The starting design was a 117-residue nanobody (VHH) against a response regulator transcription factor from Actinomycetes, possibly a single domain of it. All structures and binding outcomes described here were computed, not measured.

Target sequence: MIFGPSIARRVDALLSGGPEDLPNLPFPQLTDREREVLDLIAAGLANPQICDKLGLAVKTVGNHISSIFAKLQVADRAQAIVRARDAGLGR

Starting nanobody: QVQLQESGGGLVQPGGSLRLSCAASGSGTRLNIQGWYRQAPGKQRELVAAILDNGGTNYADSVKGRFTISRDNAKNTVYLQMNSLKPEDTAVYYCTAYSVLLGKTYWGQGTQVTVSS

Co-folded model of the target and the binder:
């Protein structure tokens, strides 16, 4: 599959761009690690799978999840999944 | 976080082949766009080849039909197979990657490719 010139120009811009050329981040209030954890939650991974994938301790993943829930103002995992998938995470 | 390590560069005669590798480490997240740039002395850096997470590819006109970009997701490694090499392909080749989730672009240190008789 080959993509055309307009997509190629955008790819060149993203690959060559500096930090100030960042697109809109999903959930900018989250840290990079929290966003990674939320992405995996939205993809359907359980906490042990997240620990394995990110190389994190169980307590650390739990702390990230608690922080994510607080920052997103959601009560539980199901609500977090809905918010995350609506924003395009979990693919 | 993400570190990109290139390998496979070197000296080769015109008409020869090289395979560059770019191993990614330090991230549990998808690298949505990965690619290779090159820069020859006195020239601007140019995008040589790119691959998207959906498998879509694009090549500079100067390398179409000679270079092939591919990805091994199990090894988190991107390859550039370079065939029918010409002296004008002489450059430092850089691996790059972009993460949508993190909004960040990553660059390797570069590997020298020299095509000379």
């Amino acid at each position: 599959m080959i993509f055309g010139p307009s997509i190629a120009r955008r790819v060149d811009a993203l690959l060559s761009g500096g930090p100030e050329d960042l697109p809109n981040l999903p959930f900018p209030q989250l840290t990079d690690r929290e966003r990674e954890v939320l992405d995996l939650i939205a993809a359907g991974l359980a906490n042990p799978q997240i620990c394995d994938k990110l190389g994190l301790a169980v307590k650390t993943v739990g702390n990230h999840i608690s922080s994510i829930f607080a920052k997103l103002q959601v009560a539980d995992r199901a609500q977090a999944i809905v918010r995350a998938r609506d924003a395009g995470l979990g693919r | 976080q993400v570190q990109l390590q290139e390998s496979g560069g070197g000296l080769v005669q015109p008409g020869g082949s090289l395979r560059l590798s770019c191993a990614a480490s330090g991230s549990g997240t998808r690298l949505n766009i990965q690619g290779w740039y090159r820069q020859a002395p006195g020239k601007q850096r140019e995008l040589v080849a790119a691959i998207l997470d959906n498998g879509g590819t694009n090549y500079a006109d100067s390398v179409k039909g000679r270079f092939t970009i591919s990805r091994d997701n199990a090894k988190n490694t991107v390859y550039l197979q370079m065939n029918s090499l010409k002296p004008e392909d002489t450059a430092v080749y850089y691996c790059t990657a972009y993460s949508v989730l993190l909004g960040k672009t990553y660059w390797g240190q570069g590997t020298q490719v020299t095509v000379s008789s």

Residues are numbered sequentially along each chain, not by an antibody scheme. The nanobody's Ile33, Tyr37, Leu47, Thr96, Tyr98, Thr105 and Trp107 gathered around the target helix bearing Asp12, Leu14 and Leu15. CDR2 lay along the target's N terminus, pairing backbones with Met1 and Phe3. CDR3 reached another target helix, carrying the acidic Asp32, Glu36 and Asp39, while CDR1 touched target Glu36 and Arg91. This design was the first baseline, the best so far against which a variant was compared.

## Variant 1: p.Thr96Ile

Thr96 in CDR3 rested against target Leu15. Replacing it with isoleucine was predicted to diminish binding. No reliable pose emerged, but the site may have lacked room for a larger side chain.

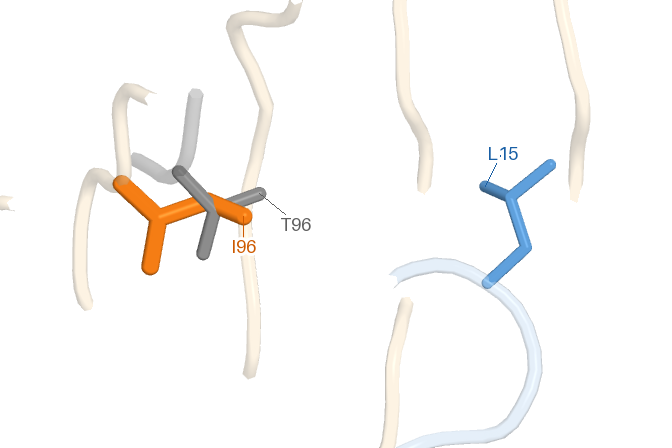
The p.Thr96Ile replacement beside target Leu15, with the old side chain gray, the new one orange and the target blue. In every panel, a dashed line is a polar contact in that particular model; a bond that most other predictions lack is treated as absent in the text.

## Variant 2: p.Tyr98Val

Tyr98 in CDR3 lay against target Leu14 and Pro23. With valine there, predicted affinity fell. The pose was uncertain, though valine was plausibly too short to cover this nonpolar surface.

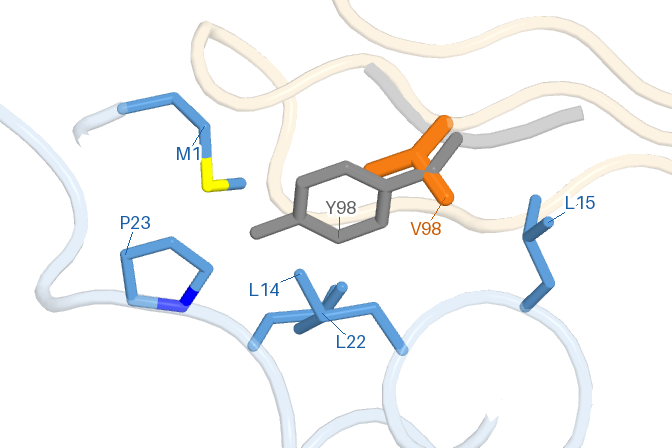
The p.Tyr98Val replacement with target Leu14, Leu15, Leu22 and Pro23.

## Variant 3: p.Lys104Arg

Lys104 in CDR3 formed a salt bridge with target Asp32. Arginine left predicted affinity about the same, so lysine stayed. The bridge survived, suggesting that either positive side chain served. Elsewhere, binder Leu101 gained a backbone hydrogen bond to target Arg35, while binder Arg30 came near the like-charged target Arg91.

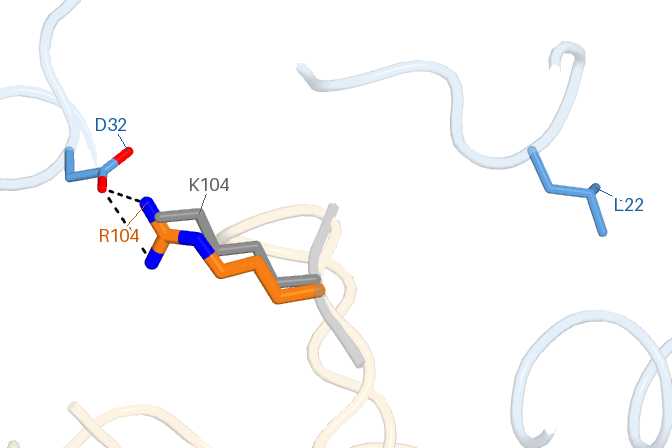
The p.Lys104Arg replacement with target Leu22 and Asp32.

## Variant 4: p.Leu52Phe/p.Tyr98Val

Leu52 in CDR2 touched target Phe3, and binder Tyr98 touched target Leu14 and Pro23. Together the replacements were predicted to diminish binding, and the nanobody could not be placed with confidence. Valine at 98 had already been unfavorable alone, so the effect of Phe52 remained unknown.

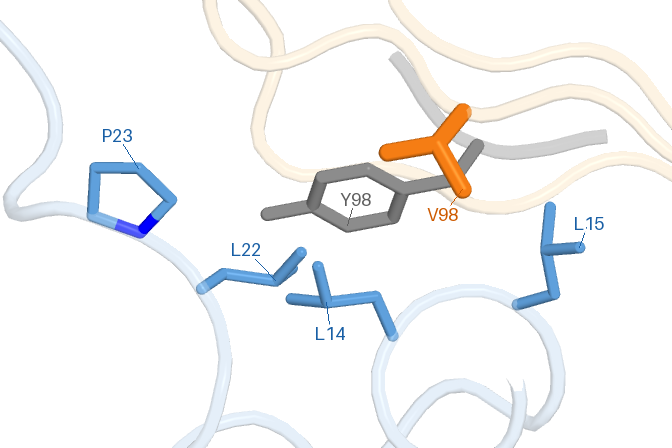
The p.Tyr98Val replacement near target Leu14, Leu15, Leu22 and Pro23.

## Variant 5: p.Asn58Arg/p.Gly103Ser

Asn58 in CDR2 lay against target Phe3 and hydrogen-bonded to its backbone, while Gly103 in CDR3 grazed target Leu22 and Leu25. Predicted affinity fell for the pair. There was no dependable pose, and this variant alone could not separate the two effects.

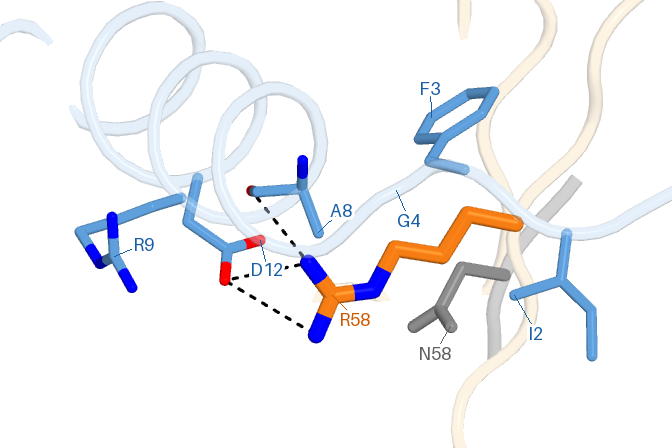
The p.Asn58Arg replacement with target Phe3, Ala8, Arg9 and Asp12.

## Variant 6: p.Leu101Asn

Leu101 in CDR3 nestled among target Arg35, Glu36, Asp39 and Leu89. Asparagine was predicted to diminish binding and gave no trustworthy pose. Charged residues also have nonpolar carbon segments, and these, with target Leu89, probably suited leucine better than a polar amide.

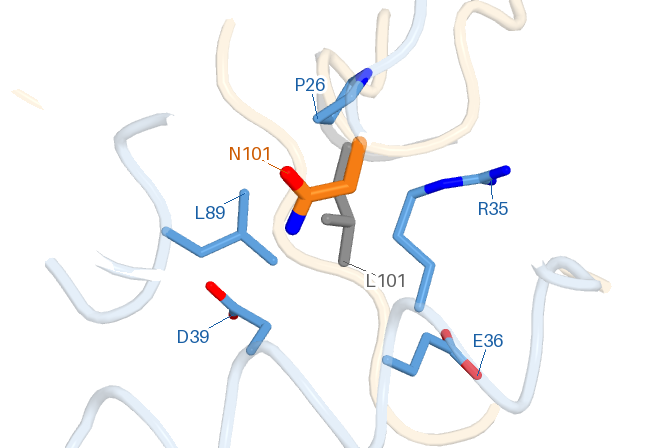
The p.Leu101Asn replacement, laid onto the baseline pose, among target Arg35, Glu36, Asp39 and Leu89.

## Variant 7: p.Tyr98Asp

Aspartate took the place of the ring that met target Leu14 and Pro23. Predicted affinity fell, and the new contacts could not be established. A short, charged group would likely lose packing and be costly to shield from water.

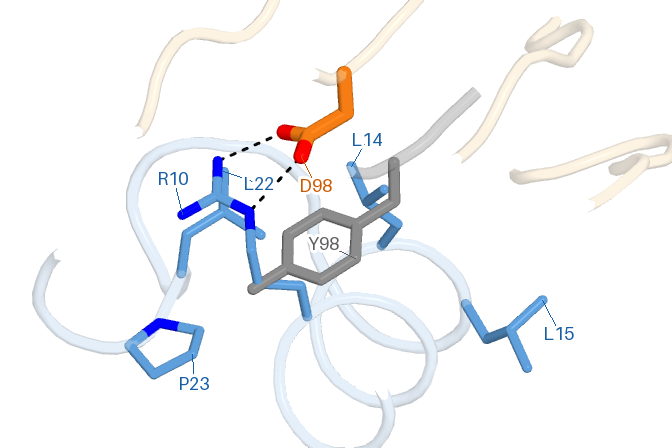
The p.Tyr98Asp replacement with target Arg10, Leu14, Leu15 and Pro23.

## Variant 8: p.Asn58Arg

Binder Asn58, a partner of target Phe3, was now replaced alone. Arginine was predicted to diminish binding even without the serine at 103. No pose was convincing, but its length or charge may have been a poor match for the surface around target Phe3.

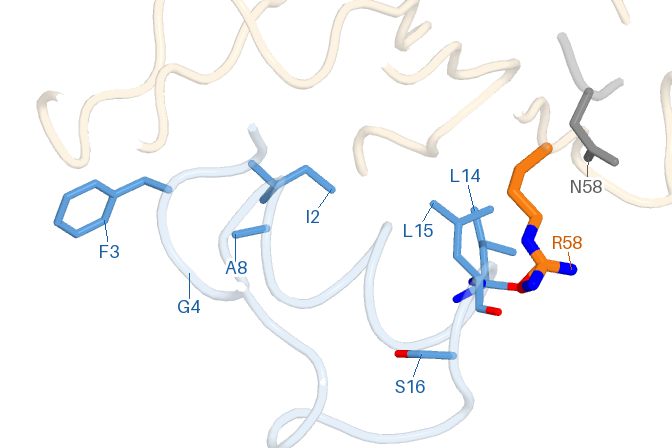
The p.Asn58Arg replacement with target Ile2, Phe3, Gly4 and Ala8.

## Variant 9: p.Gly28Val

Gly28 in CDR1 only brushed target Glu36, Lys53 and Leu54. Predicted affinity rose with valine, and this variant became the baseline. Val28 settled against target Lys53 and Leu54, probably supplying nonpolar contact that glycine could not. Binder Leu101 also gained a backbone hydrogen bond to target Arg35, while binder Tyr37 lost its packing against target Ser16.

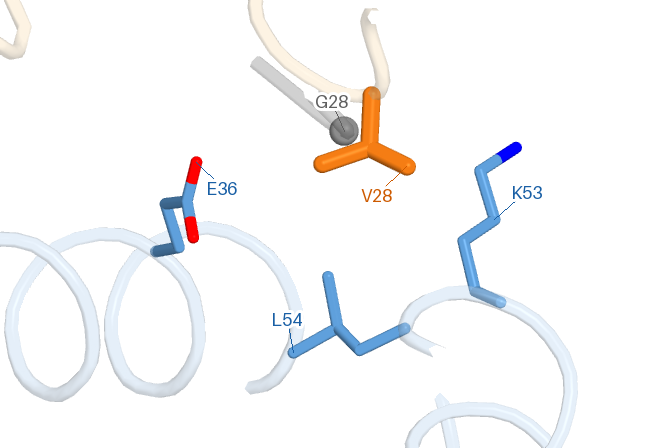
The p.Gly28Val replacement with target Glu36, Lys53 and Leu54.

## Variant 10: p.Thr57Tyr/p.Tyr98Asp

Thr57 in CDR2 paired its backbone with those of target Met1 and Phe3, and binder Tyr98 covered target Leu14 and Pro23. Predicted affinity fell sharply, with no reliable pose. Aspartate at 98 was a likely contributor, given its earlier result, but the part played by Tyr57 was not isolated.

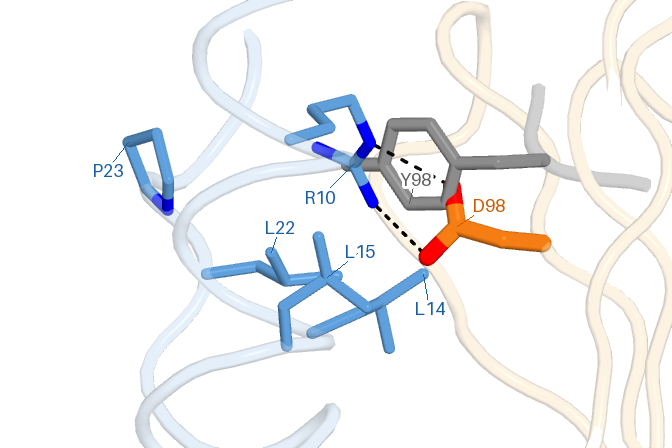
The p.Tyr98Asp replacement near target Leu14, Leu15, Leu22 and Pro23.

## Variant 11: p.Asn58Val

Binder Asn58 still touched target Phe3 and hydrogen-bonded to its backbone. Valine was predicted to boost binding and joined Val28 in the baseline. It gave up the hydrogen bond but contacted target Phe3, Ile7, Ala8 and Val11. Binder Tyr59 also picked up target Ile2, while binder Ile33 lost target Val11. A compact hydrophobic patch would explain why valine fared better than asparagine, and arginine worse.

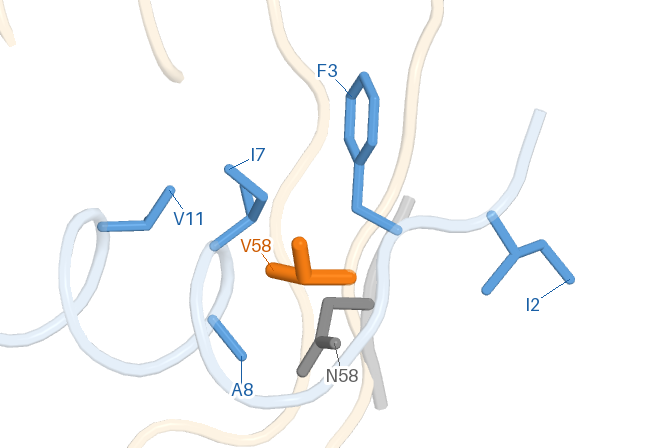
The p.Asn58Val replacement with target Ile2, Phe3, Ile7, Ala8 and Val11.

## Variant 12: p.Thr96Trp

Binder Thr96, beside target Leu15, became tryptophan. This was predicted to diminish binding greatly. The pose was unresolved, but crowding would account for both this result and that of isoleucine.

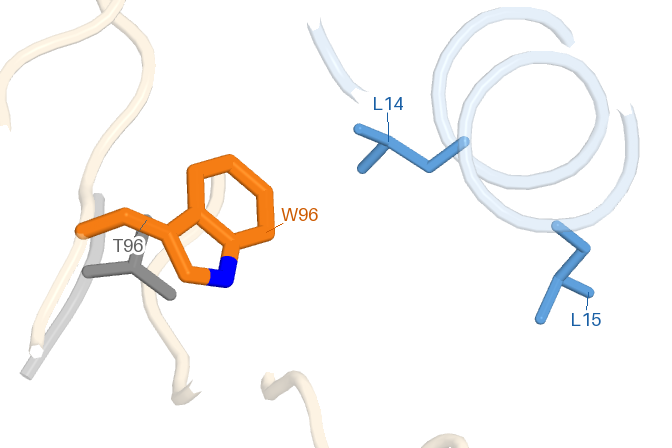
The p.Thr96Trp replacement with target Leu14 and Leu15.

## Variant 13: p.Tyr98Thr

In this baseline, binder Tyr98 leaned on target Leu14. With threonine, predicted affinity fell steeply and no placement was dependable. Nonpolar, charged and polar substitutes had now all fared worse, pointing to their shared lack of a large ring.

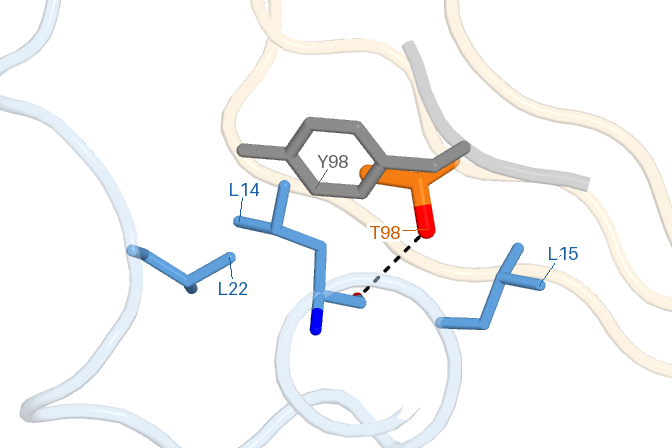
The p.Tyr98Thr replacement with target Leu14, Leu15 and Leu22.

## Variant 14: p.Val100Phe/p.Thr105Lys

In CDR3, Val100 skimmed target Leu25 and Pro26, while Thr105 lay against target Leu15 and by now hydrogen-bonded to its backbone. The pair was predicted to boost binding greatly, and both entered the baseline.

Phe100 rested on target Pro26. Lys105 hydrogen-bonded to the backbones of target Leu14, Leu15 and Gly17 and lay along Leu15 and Leu22, while binder Tyr98 regained target Pro23. Aromatic rings pack well against proline, and lysine's amino group suits the free carbonyls at a helix's C-terminal end. Either or both could have mattered, as neither replacement was tried alone.

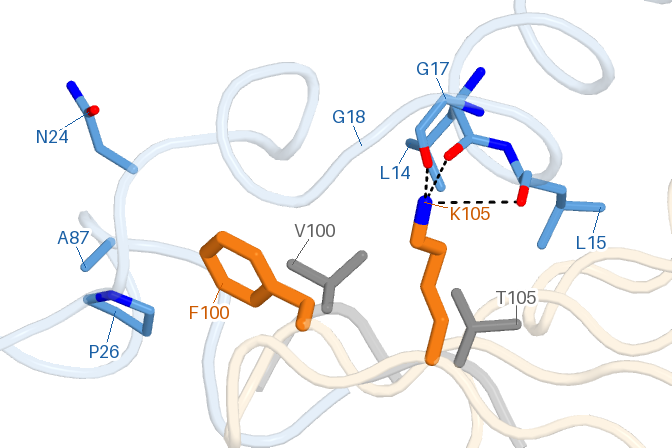
The p.Val100Phe/p.Thr105Lys replacements with target Leu14, Leu15, Gly17 and Pro26.

## Variant 15: p.Phe100Leu/p.Leu101Tyr

Binder Phe100 covered target Pro26. Its neighbor Leu101 touched target Arg35, Glu36, Asp39 and Leu89, with a backbone hydrogen bond to Arg35. Predicted affinity fell sharply when both were replaced, leaving no credible pose. Loss of the ring at 100, excess bulk at 101, or both may have been responsible.

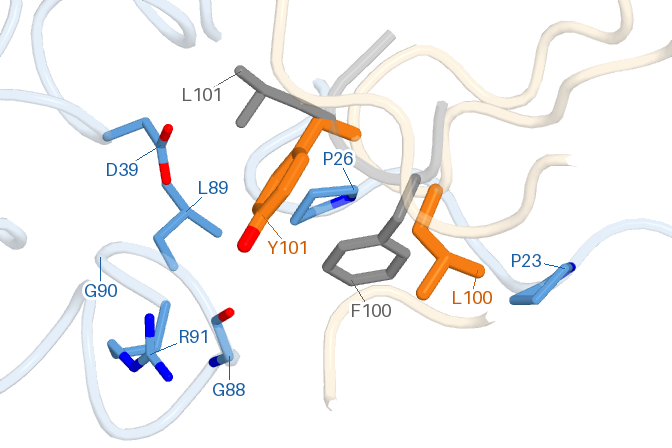
The p.Phe100Leu/p.Leu101Tyr replacements, laid onto the baseline pose, with target Pro26, Asp39 and Leu89.

## Variant 16: p.Leu102Gln

Leu102 in CDR3 sat against target Asp32. Glutamine was predicted to diminish binding severely, and the complex could not be modelled with confidence. Leucine's modest contact did not explain so large a loss.

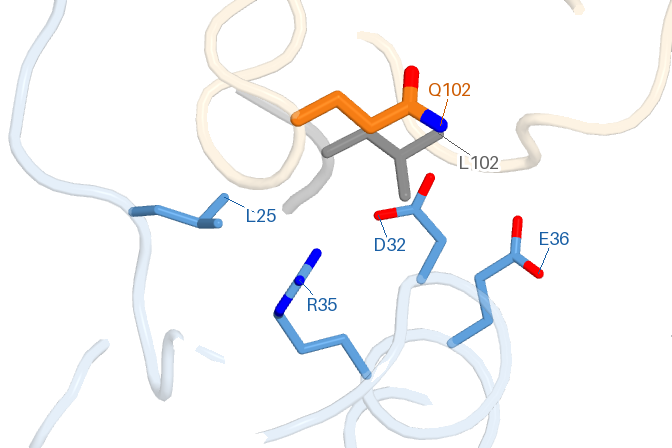
The p.Leu102Gln replacement, laid onto the baseline pose, with target Leu25, Asp32, Arg35 and Glu36.

## Variant 17: p.Thr57Leu

Binder Thr57 paired backbones with target Met1 and Phe3 and made a further hydrogen bond to the Met1 backbone. Predicted affinity was essentially unchanged by leucine, which was not carried forward. Leu57 kept the pairing, lost the further bond and touched target Ile2, while binder Val58 lost target Ile7. The backbone seemed to matter more here than the side chain.

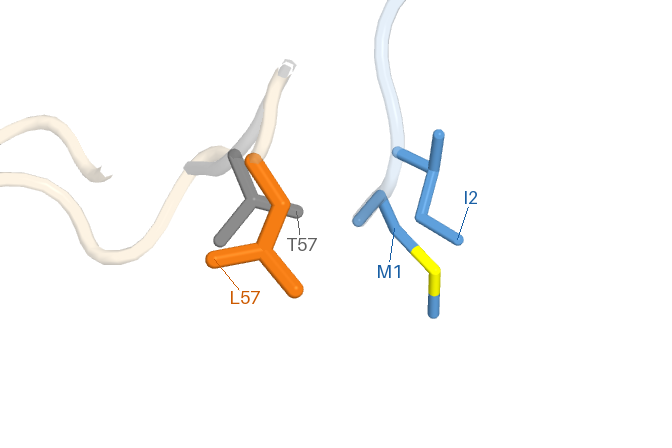
The p.Thr57Leu replacement with target Met1 and Ile2.

## Variant 18: p.Ser99Thr

Ser99 in CDR3 had no consistent contact with the target. Predicted affinity rose with threonine, which was kept. Thr99 made no lasting contact either, so the interface did not explain the gain, although a branched side chain might have steadied the loop.

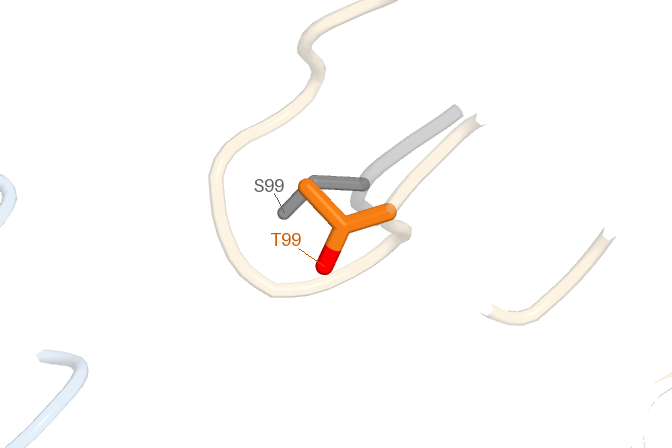
The p.Ser99Thr replacement, with no target residue near enough to be drawn.

## The resulting design

The best design overall carried p.Gly28Val/p.Asn58Val/p.Ser99Thr/p.Val100Phe/p.Thr105Lys. Its predicted affinity was far above that of the starting nanobody, and its interface was modelled with confidence.

Final nanobody: QVQLQESGGGLVQPGGSLRLSCAASGSVTRLNIQGWYRQAPGKQRELVAAILDNGGTVYADSVKGRFTISRDNAKNTVYLQMNSLKPEDTAVYYCTAYTFLLGKKYWGQGTQVTVSS

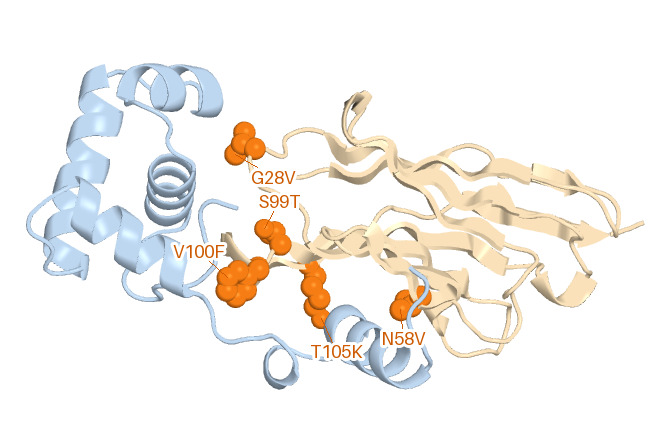
The whole final complex, with the target pale blue, the binder pale orange and the side chains that differ from the start as orange spheres.

## What the predictions favored

Around target Leu14, Leu15 and the following loop, the predictions favored a binder with a small threonine at 96 and an aromatic ring at 98, plus Phe100 and Lys105 as a pair. Along the target's N terminus, they favored backbone pairing at binder position 57 and a compact hydrophobic side chain at 58. Against the acidic helix, they favored leucines at 101 and 102, and accepted either lysine or arginine at 104 opposite target Asp32. Valine at 28 and threonine at 99 also helped, though neither was a steady contact in the final model. Binder Ile33, Tyr37 and Leu47 remained at the interface but were never varied.

The predictions argued against extra bulk at 96, small side chains at 98, arginine at 58, polar amides at 101 or 102, and the combination of Leu100 with Tyr101.